# Single-residue swaps in a minibinder against FliS

The target was the flagellar secretion chaperone FliS from Halanaerobiales.

Target sequence: MTNNPYQKYKNTQVETASQEKLLLMLYDGAIKFLKQAIKGVEENDYEAANNYLVRTQDIIHELMATLDMEKGGEIARNLESLYDYMNRRLIEANVNKDIEPMEEVRDMLAELRETWQEAIKKVKQNKADQPSKDETNKRPQNLSGGINIEG

Starting binder sequence: SKKKKKKLRKKLLKLLLAIWDKFNELVDNDDDDDDEFREILKYIRTFLRILKIYAEGDPPDVPGLADAFPPELREEVKEILEDLREEAKKKQ

Here is the predicted structure of the unmutated complex.
């Protein structure tokens, strides 16, 4: 019994669940630090604002490092570009002590976090309900217009 | 064995929770230590490497992975890496 597909499936489930938990944790941390940076600017505590922005950028760099550019294709490239845009906006925001780009990036991170959480939930529901052979409709989610408030 | 594989999964989850607690404690306590924050990000990165080794069944072939972690976690990481090497020998 040198090749046990059930055991490899179990190993993959542990890896996936751990990666999902860390991903959501990183988003939540970045959003929280960015809120603190905004508060720092509002209170004229620019040293605090700078420190929180740098931490936010460090998290975004870690998110970029998690991308699988070979397996993720167009979605991974789009996310990489989006993360790079976020970092450039936060650099500009820090130089100018401008809250508007911070709010823009905060909202983008919140939307991405919700999109990931919904995708994770949908995958778990599909496995619990029925084994699905349907791999049609693999259209990547487009963040620029993918999430509506009314669902 | 099946019992050994279940123990390995529990060790990995325990390590995940330890890293999770360190990250969230730093985030929640407004700690100013940027070096500590970046070390925690390094723990996350190294843990993700260990997870990939676990999922693929390959032997860990990079020495010193345990050294990336703080001293209180190193023995547990060494045990995880040894368990991974033993599992990889079964796969050939």
């Amino acid at each position: 019994m040198t090749n046990n597909p059930y055991q490899k499936y179990k190993n993959t489930q542990v890896e996936t669940a751990s990666q999902e938990k860390l991903l959501l944790m990183l988003y939540d941390g970045a959003i929280k630090f960015l809120k603190q940076a905004i508060k720092g600017v509002e209170e004229n505590d620019y040293e605090a604002a700078n420190n929180y922005l740098v931490r936010t950028q460090d998290i975004i760099h870690e998110l970029m490092a998690t991308l699988d550019m070979e397996k993720g294709g167009e979605i991974a490239r789009n996310l990489e570009s989006l993360y790079d845009y976020m970092n450039r906006r936060l650099i500009e925001a820090n130089v100018n002590k401008d809250i508007e780009p911070m709010e823009e990036v905060r909202d983008m991170l919140a939307e991405l976090r919700e999109t990931w959480q919904e995708a994770i939930k949908k995958v778990k529901q599909n496995k619990a309900d029925q084994p699905s052979k349907d791999e049609t409709n693999k259209r990547p989610q487009n963040l620029s217009g993918g999430i509506n408030i009314e669902g | 064995s099946k019992k050994k594989k279940k123990k390995l999964r529990k060790k990995l989850l325990k390590l995940l929770l330890a890293i999770w607690d360190k990250f969230n404690e730093l985030v929640d306590n407004d700690d100013d230590d940027d070096d500590e924050f970046r070390e925690i990000l390094k723990y996350i990165r190294t843990f993700l490497r260990i997870l990939k080794i676990y999922a693929e069944g390959d032997p860990p072939d990079v020495p010193g992975l345990a050294d990336a972690f703080p001293p209180e976690l190193r023995e547990e990481v060494k045990e995880i890496l040894e368990d991974l090497r033993e599992e990889a020998k079964k796969k050939q």

All structures and binding outcomes described here came from computational prediction, and none was measured.

## Step 1: K5L

Lys5, in the binder's first helix, lay against target Gln7. When the binder was modified through K5L, its predicted affinity fell, and the starting design remained the template. The variant could not be placed reliably on the target, so there were no contacts from which to infer a cause.

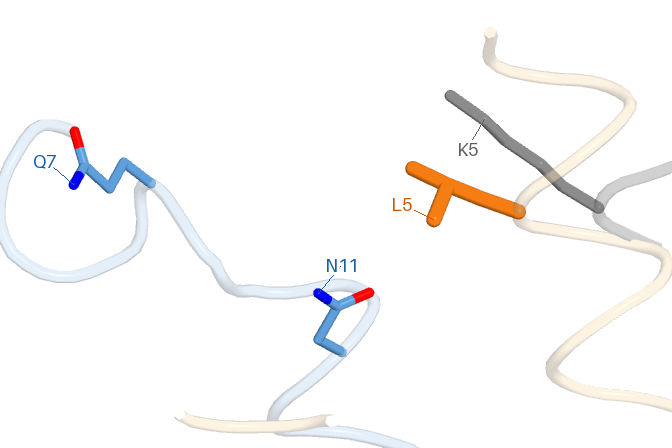
The K5L swap near target Gln7 and Asn11, with the old side chain in gray, the new one in orange and target residues in blue. The close-ups each come from a single predicted structure, whose polar contacts are dashed; a bond that most other predictions lack is treated as absent in the text.

## Step 2: L51R

Leu51, in the binder's second helix, rested against target Glu15 and Ser18. The L51R swap was predicted to be affinity-reducing and was dropped. No dependable binding arrangement emerged. Although arginine could in principle pair with Glu15, its long, charged side chain may have fitted poorly into the space that leucine had filled.

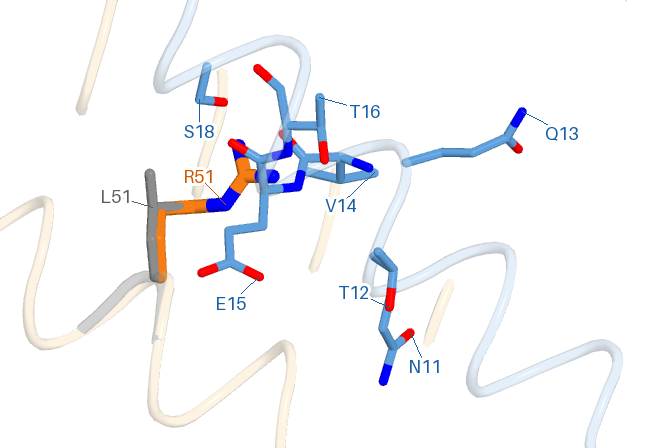
The L51R variant laid onto the template's pose, with target residues including Val14, Glu15 and Ser18.

## Step 3: A55W

A55W placed a bulky ring in the binder's second helix, where Ala55 had contacted target Glu15. The computed effect was unfavorable for binding, and alanine was retained. The variant's position on the target was again uncertain. A site where a methyl group already reached the target plausibly lacked room for tryptophan.

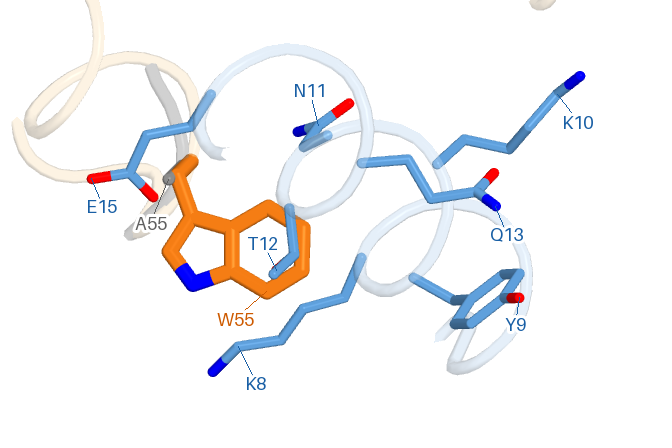
The A55W variant laid onto the template's pose, with target residues including Asn11, Thr12 and Glu15.

## Step 4: D30P

Asp30, in the loop between the binder's first two helices, leaned on target Tyr52 and formed a hydrogen bond with it. With D30P, predicted affinity rose, and the variant became the template.

Pro30 gave up the hydrogen bond but stayed against Tyr52, while binder Val27 gained contact with target Gly29. Proline offers a nonpolar ring that sits well against aromatic side chains, and it restricts backbone motion. Either property may have outweighed the lost bond.

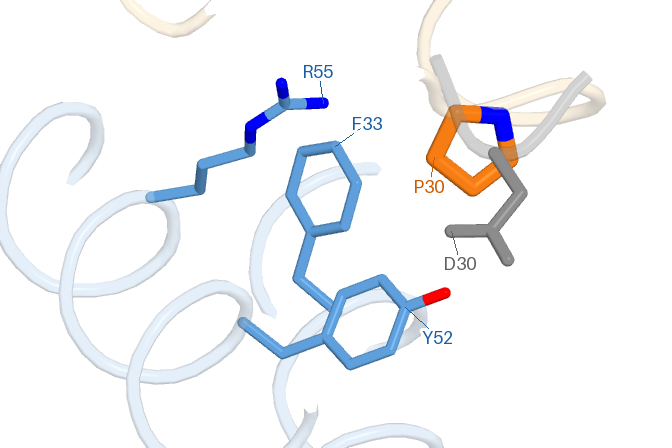
The D30P swap with target Phe33, Tyr52 and Arg55.

## Step 5: L26A

Leu26, in the binder's first helix, only grazed target Phe33 and Arg55. L26A was modelled as affinity-enhancing and joined D30P in the template.

Ala26 made the same marginal contacts, but binder Pro30 now also reached target Phe33. The benefit therefore seemed indirect: removing bulk that contributed little to the interface may have let the neighboring loop settle against the target's aromatic residues.

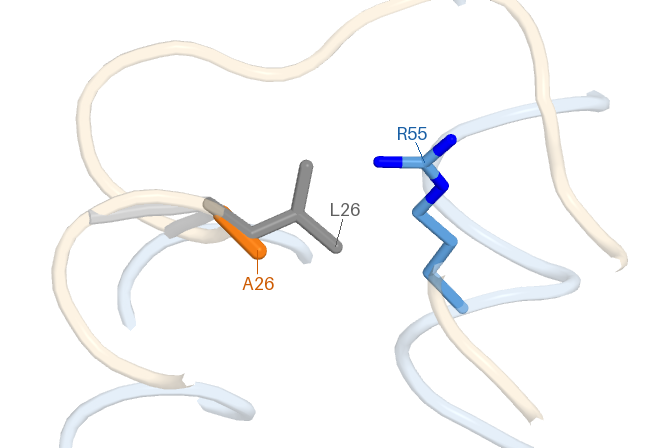
The L26A swap with target Arg55.

## Step 6: N24M

N24M replaced Asn24, a polar residue in the binder's first helix that lightly touched target Met25. Its predicted effect on binding was unfavorable, so the template kept asparagine.

Met24 merely brushed target Met25 and Lys32, and binder Ile44 gained contact with target Leu22. These changes did not explain the decline, although the longer nonpolar side chain apparently found no snug site.

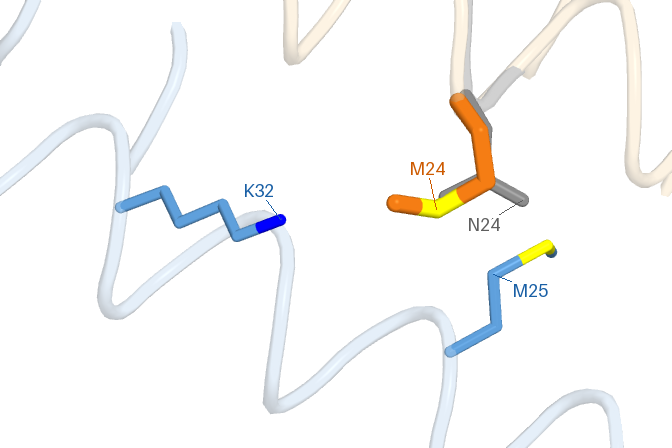
The N24M swap with target Met25 and Lys32.

## Step 7: F37V

Phe37, in the binder's second helix, nestled against target Phe33, Arg55 and Ile59. After F37V, predicted affinity fell sharply, and the swap was discarded.

Val37 still met Phe33 and Arg55 but no longer reached Ile59. In the binder's loop, Pro30 lost contact with target Phe33, and both the Asp31 salt bridge and the Asp33 backbone hydrogen bond to target Arg55 disappeared. New contacts from binder Leu41 to target Glu62 and from binder Ile44 to target Leu22 did not compensate. The aromatic ring probably filled a hydrophobic site and supported the adjacent loop, which the shorter valine could not do.

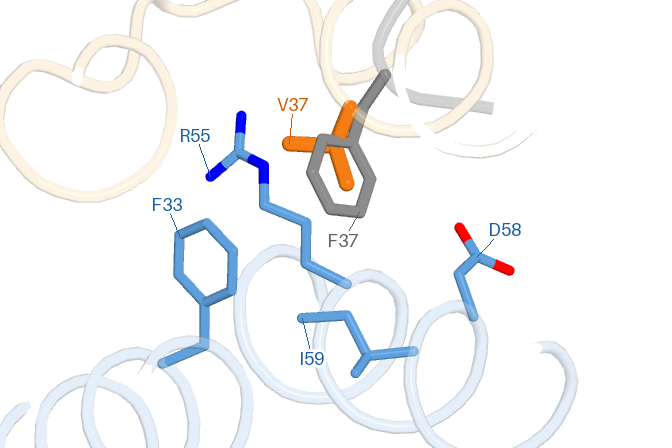
The F37V swap with target Phe33, Arg55, Asp58 and Ile59.

## Step 8: L48F

Leu48, also in the binder's second helix, sat against target Leu22. L48F was computed to be affinity-reducing and was not carried forward.

Phe48 kept the Leu22 contact and extended to target Gln19 and Thr66. Both are polar and may have offered little to a rigid hydrophobic ring. A wider footprint thus did not guarantee a better predicted fit.

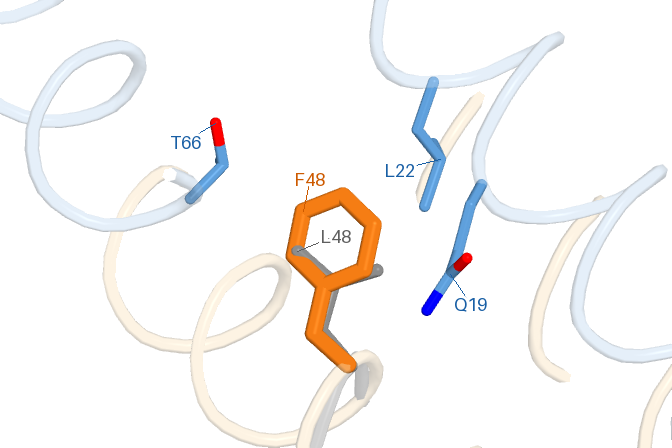
The L48F swap with target Gln19, Leu22 and Thr66.

## Step 9: P30K

P30K changed the binder's loop where Pro30 lay against target Phe33 and Tyr52. The predicted effect was strongly unfavorable for binding, and proline stayed.

Lys30 made no lasting contact with the target, and binder Asp31 lost its salt bridge to target Arg55. Aspartate and proline had both engaged Tyr52, whereas the long, flexible lysine may have loosened the loop. Its positive charge may also have been poorly tolerated near Arg55.

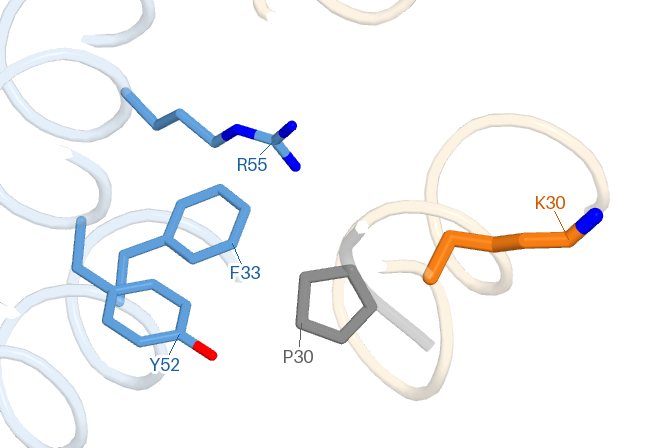
The P30K swap with target Phe33, Tyr52 and Arg55.

## Step 10: W20M

In the template, Trp20 of the binder's first helix contacted target Met25 and Lys138. Through W20M, predicted affinity rose substantially, and the swap was carried forward with D30P and L26A.

Met20 lay against target Lys21 and Met25, without the Lys138 contact, and binder Asn24 now rested on Met25 as well. The slimmer, flexible methionine probably conformed better to Met25 and the hydrocarbon stem of Lys21, allowing the helix to seat more closely.

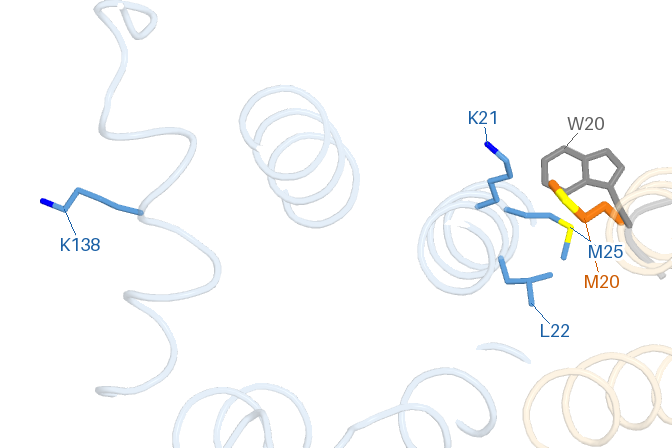
The W20M swap with target Lys21, Leu22, Met25 and Lys138.

## Step 11: D33S

Asp33, in the binder's loop, made only glancing contact with target Arg55. D33S was predicted to be roughly affinity-neutral, leaving the template unchanged.

The Ser33 backbone formed a hydrogen bond with Arg55. Binder Asp31 lost its backbone hydrogen bond and salt bridge to that arginine, while binder Asp32 gained both. The acidic loop appeared able to exchange partners for Arg55 at little cost.

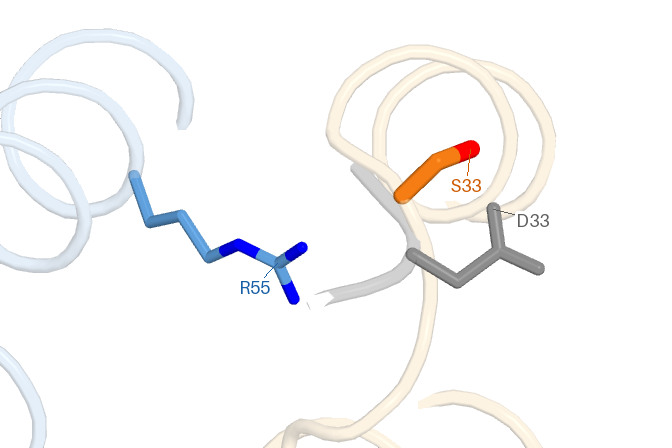
The D33S swap with target Arg55.

## Step 12: G57L

G57L added a side chain at Gly57, which lay in the loop after the binder's second helix and had no persistent target contact. The modelled effect was unfavorable for binding, and glycine was kept.

Leu57 reached target Lys8, a gain that did not account for the result. Glycine permits backbone angles that are costly for other residues, so leucine may have strained the turn.

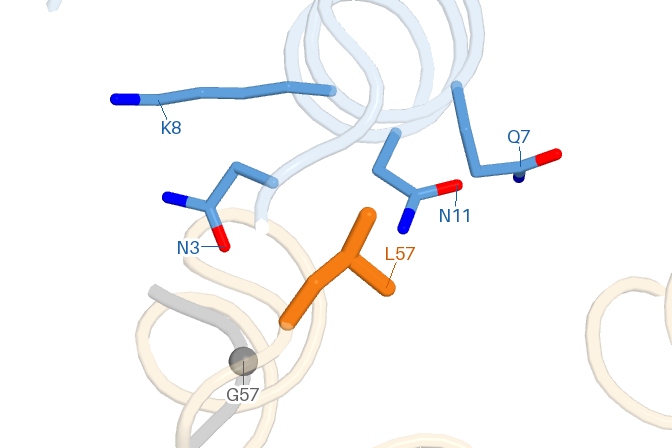
The G57L swap with target Asn3, Gln7, Lys8 and Asn11.

## Step 13: K91S

Lys91, near the end of the binder's third helix, had no regular partner on the target. With K91S, predicted affinity held about steady, and the template stood. Ser91 only skimmed target Asn3, consistent with a position outside the main interface.

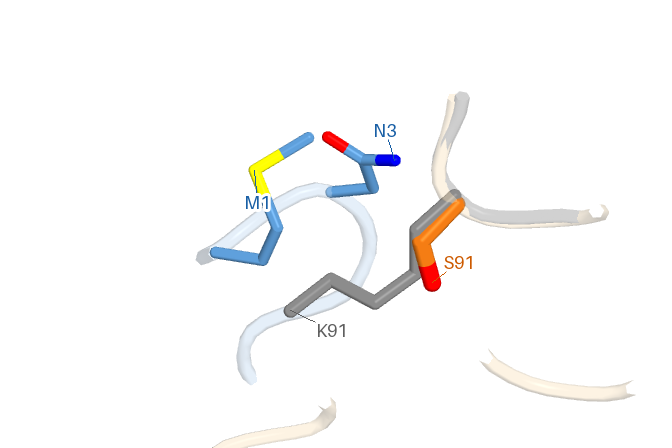
The K91S swap with target Met1 and Asn3.

## Step 14: K5L

K5L was made again, now on the template carrying W20M, L26A and D30P, in which binder Lys5 still touched target Gln7. This time it was computed to be about affinity-neutral, and it was not adopted.

Leu5 preserved the Gln7 contact. Binder Arg9 gained hydrogen bonds to target Gln7 and Asn11 and a contact with target Lys10, while binder Tyr54 lost its backbone hydrogen bond to Asn11. These changes may have offset one another. The contrast with step 1 suggested that lysine itself was not essential, and that a better-seated interface could absorb the swap.

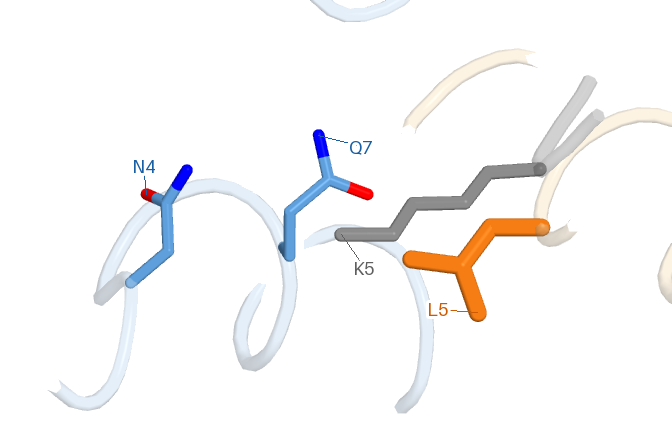
The K5L swap with target Asn4 and Gln7.

## Step 15: K2R

K2R altered Lys2, near the binder's amino terminus, which did not consistently touch the target. Its predicted effect on binding was essentially neutral, and the template was retained. Arg2 likewise found no stable partner, as might be expected of a charge-preserving swap away from the interface.

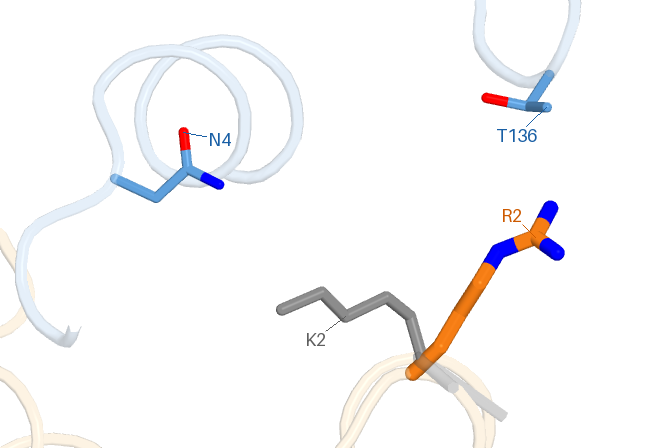
The K2R swap with target Asn4 and Thr136.

## The final design

The best design combined W20M, L26A and D30P. It was predicted to bind far better than the starting design, and its interface was modelled with confidence.

Final binder sequence: SKKKKKKLRKKLLKLLLAIMDKFNEAVDNPDDDDDEFREILKYIRTFLRILKIYAEGDPPDVPGLADAFPPELREEVKEILEDLREEAKKKQ

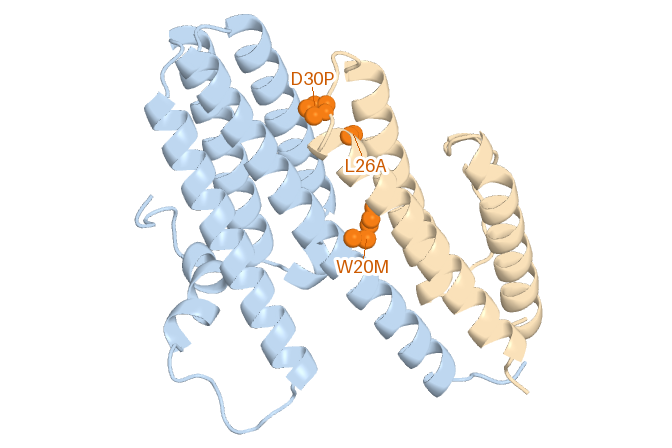
The whole final complex, with the target in pale blue, the binder in pale orange and the side chains changed by W20M, L26A and D30P as orange spheres.

## What the predictions favored against FliS

The predictions favored a closely fitted hydrophobic face over target Leu22, Met25, Phe33 and Ile59. On the binder, this meant flexible methionine at position 20, a large aromatic ring at 37, leucine at 48 and a small side chain at 26. Binder Leu16, Phe23, Val27, Ile44 and Phe47 completed that face but were not varied. Near target Glu15, leucine at binder position 51 and alanine at 55 were preferred to the alternatives tried.

In the binder's loop, proline at position 30 best suited target Phe33 and Tyr52, while nearby aspartates paired with target Arg55. Further salt bridges, untested by swaps, joined binder Asp28, Arg38 and Arg45 to target Lys32, Asp58 and Glu62, respectively.

The changes to avoid most were shrinking binder Phe37 to valine and placing lysine at position 30. The predictions also disfavored aromatic bulk at 48 or 55, arginine at 51, methionine at 24 and leucine in place of Gly57. Overall, they rewarded side chains that matched the available space, and enlarging a side chain never improved predicted binding.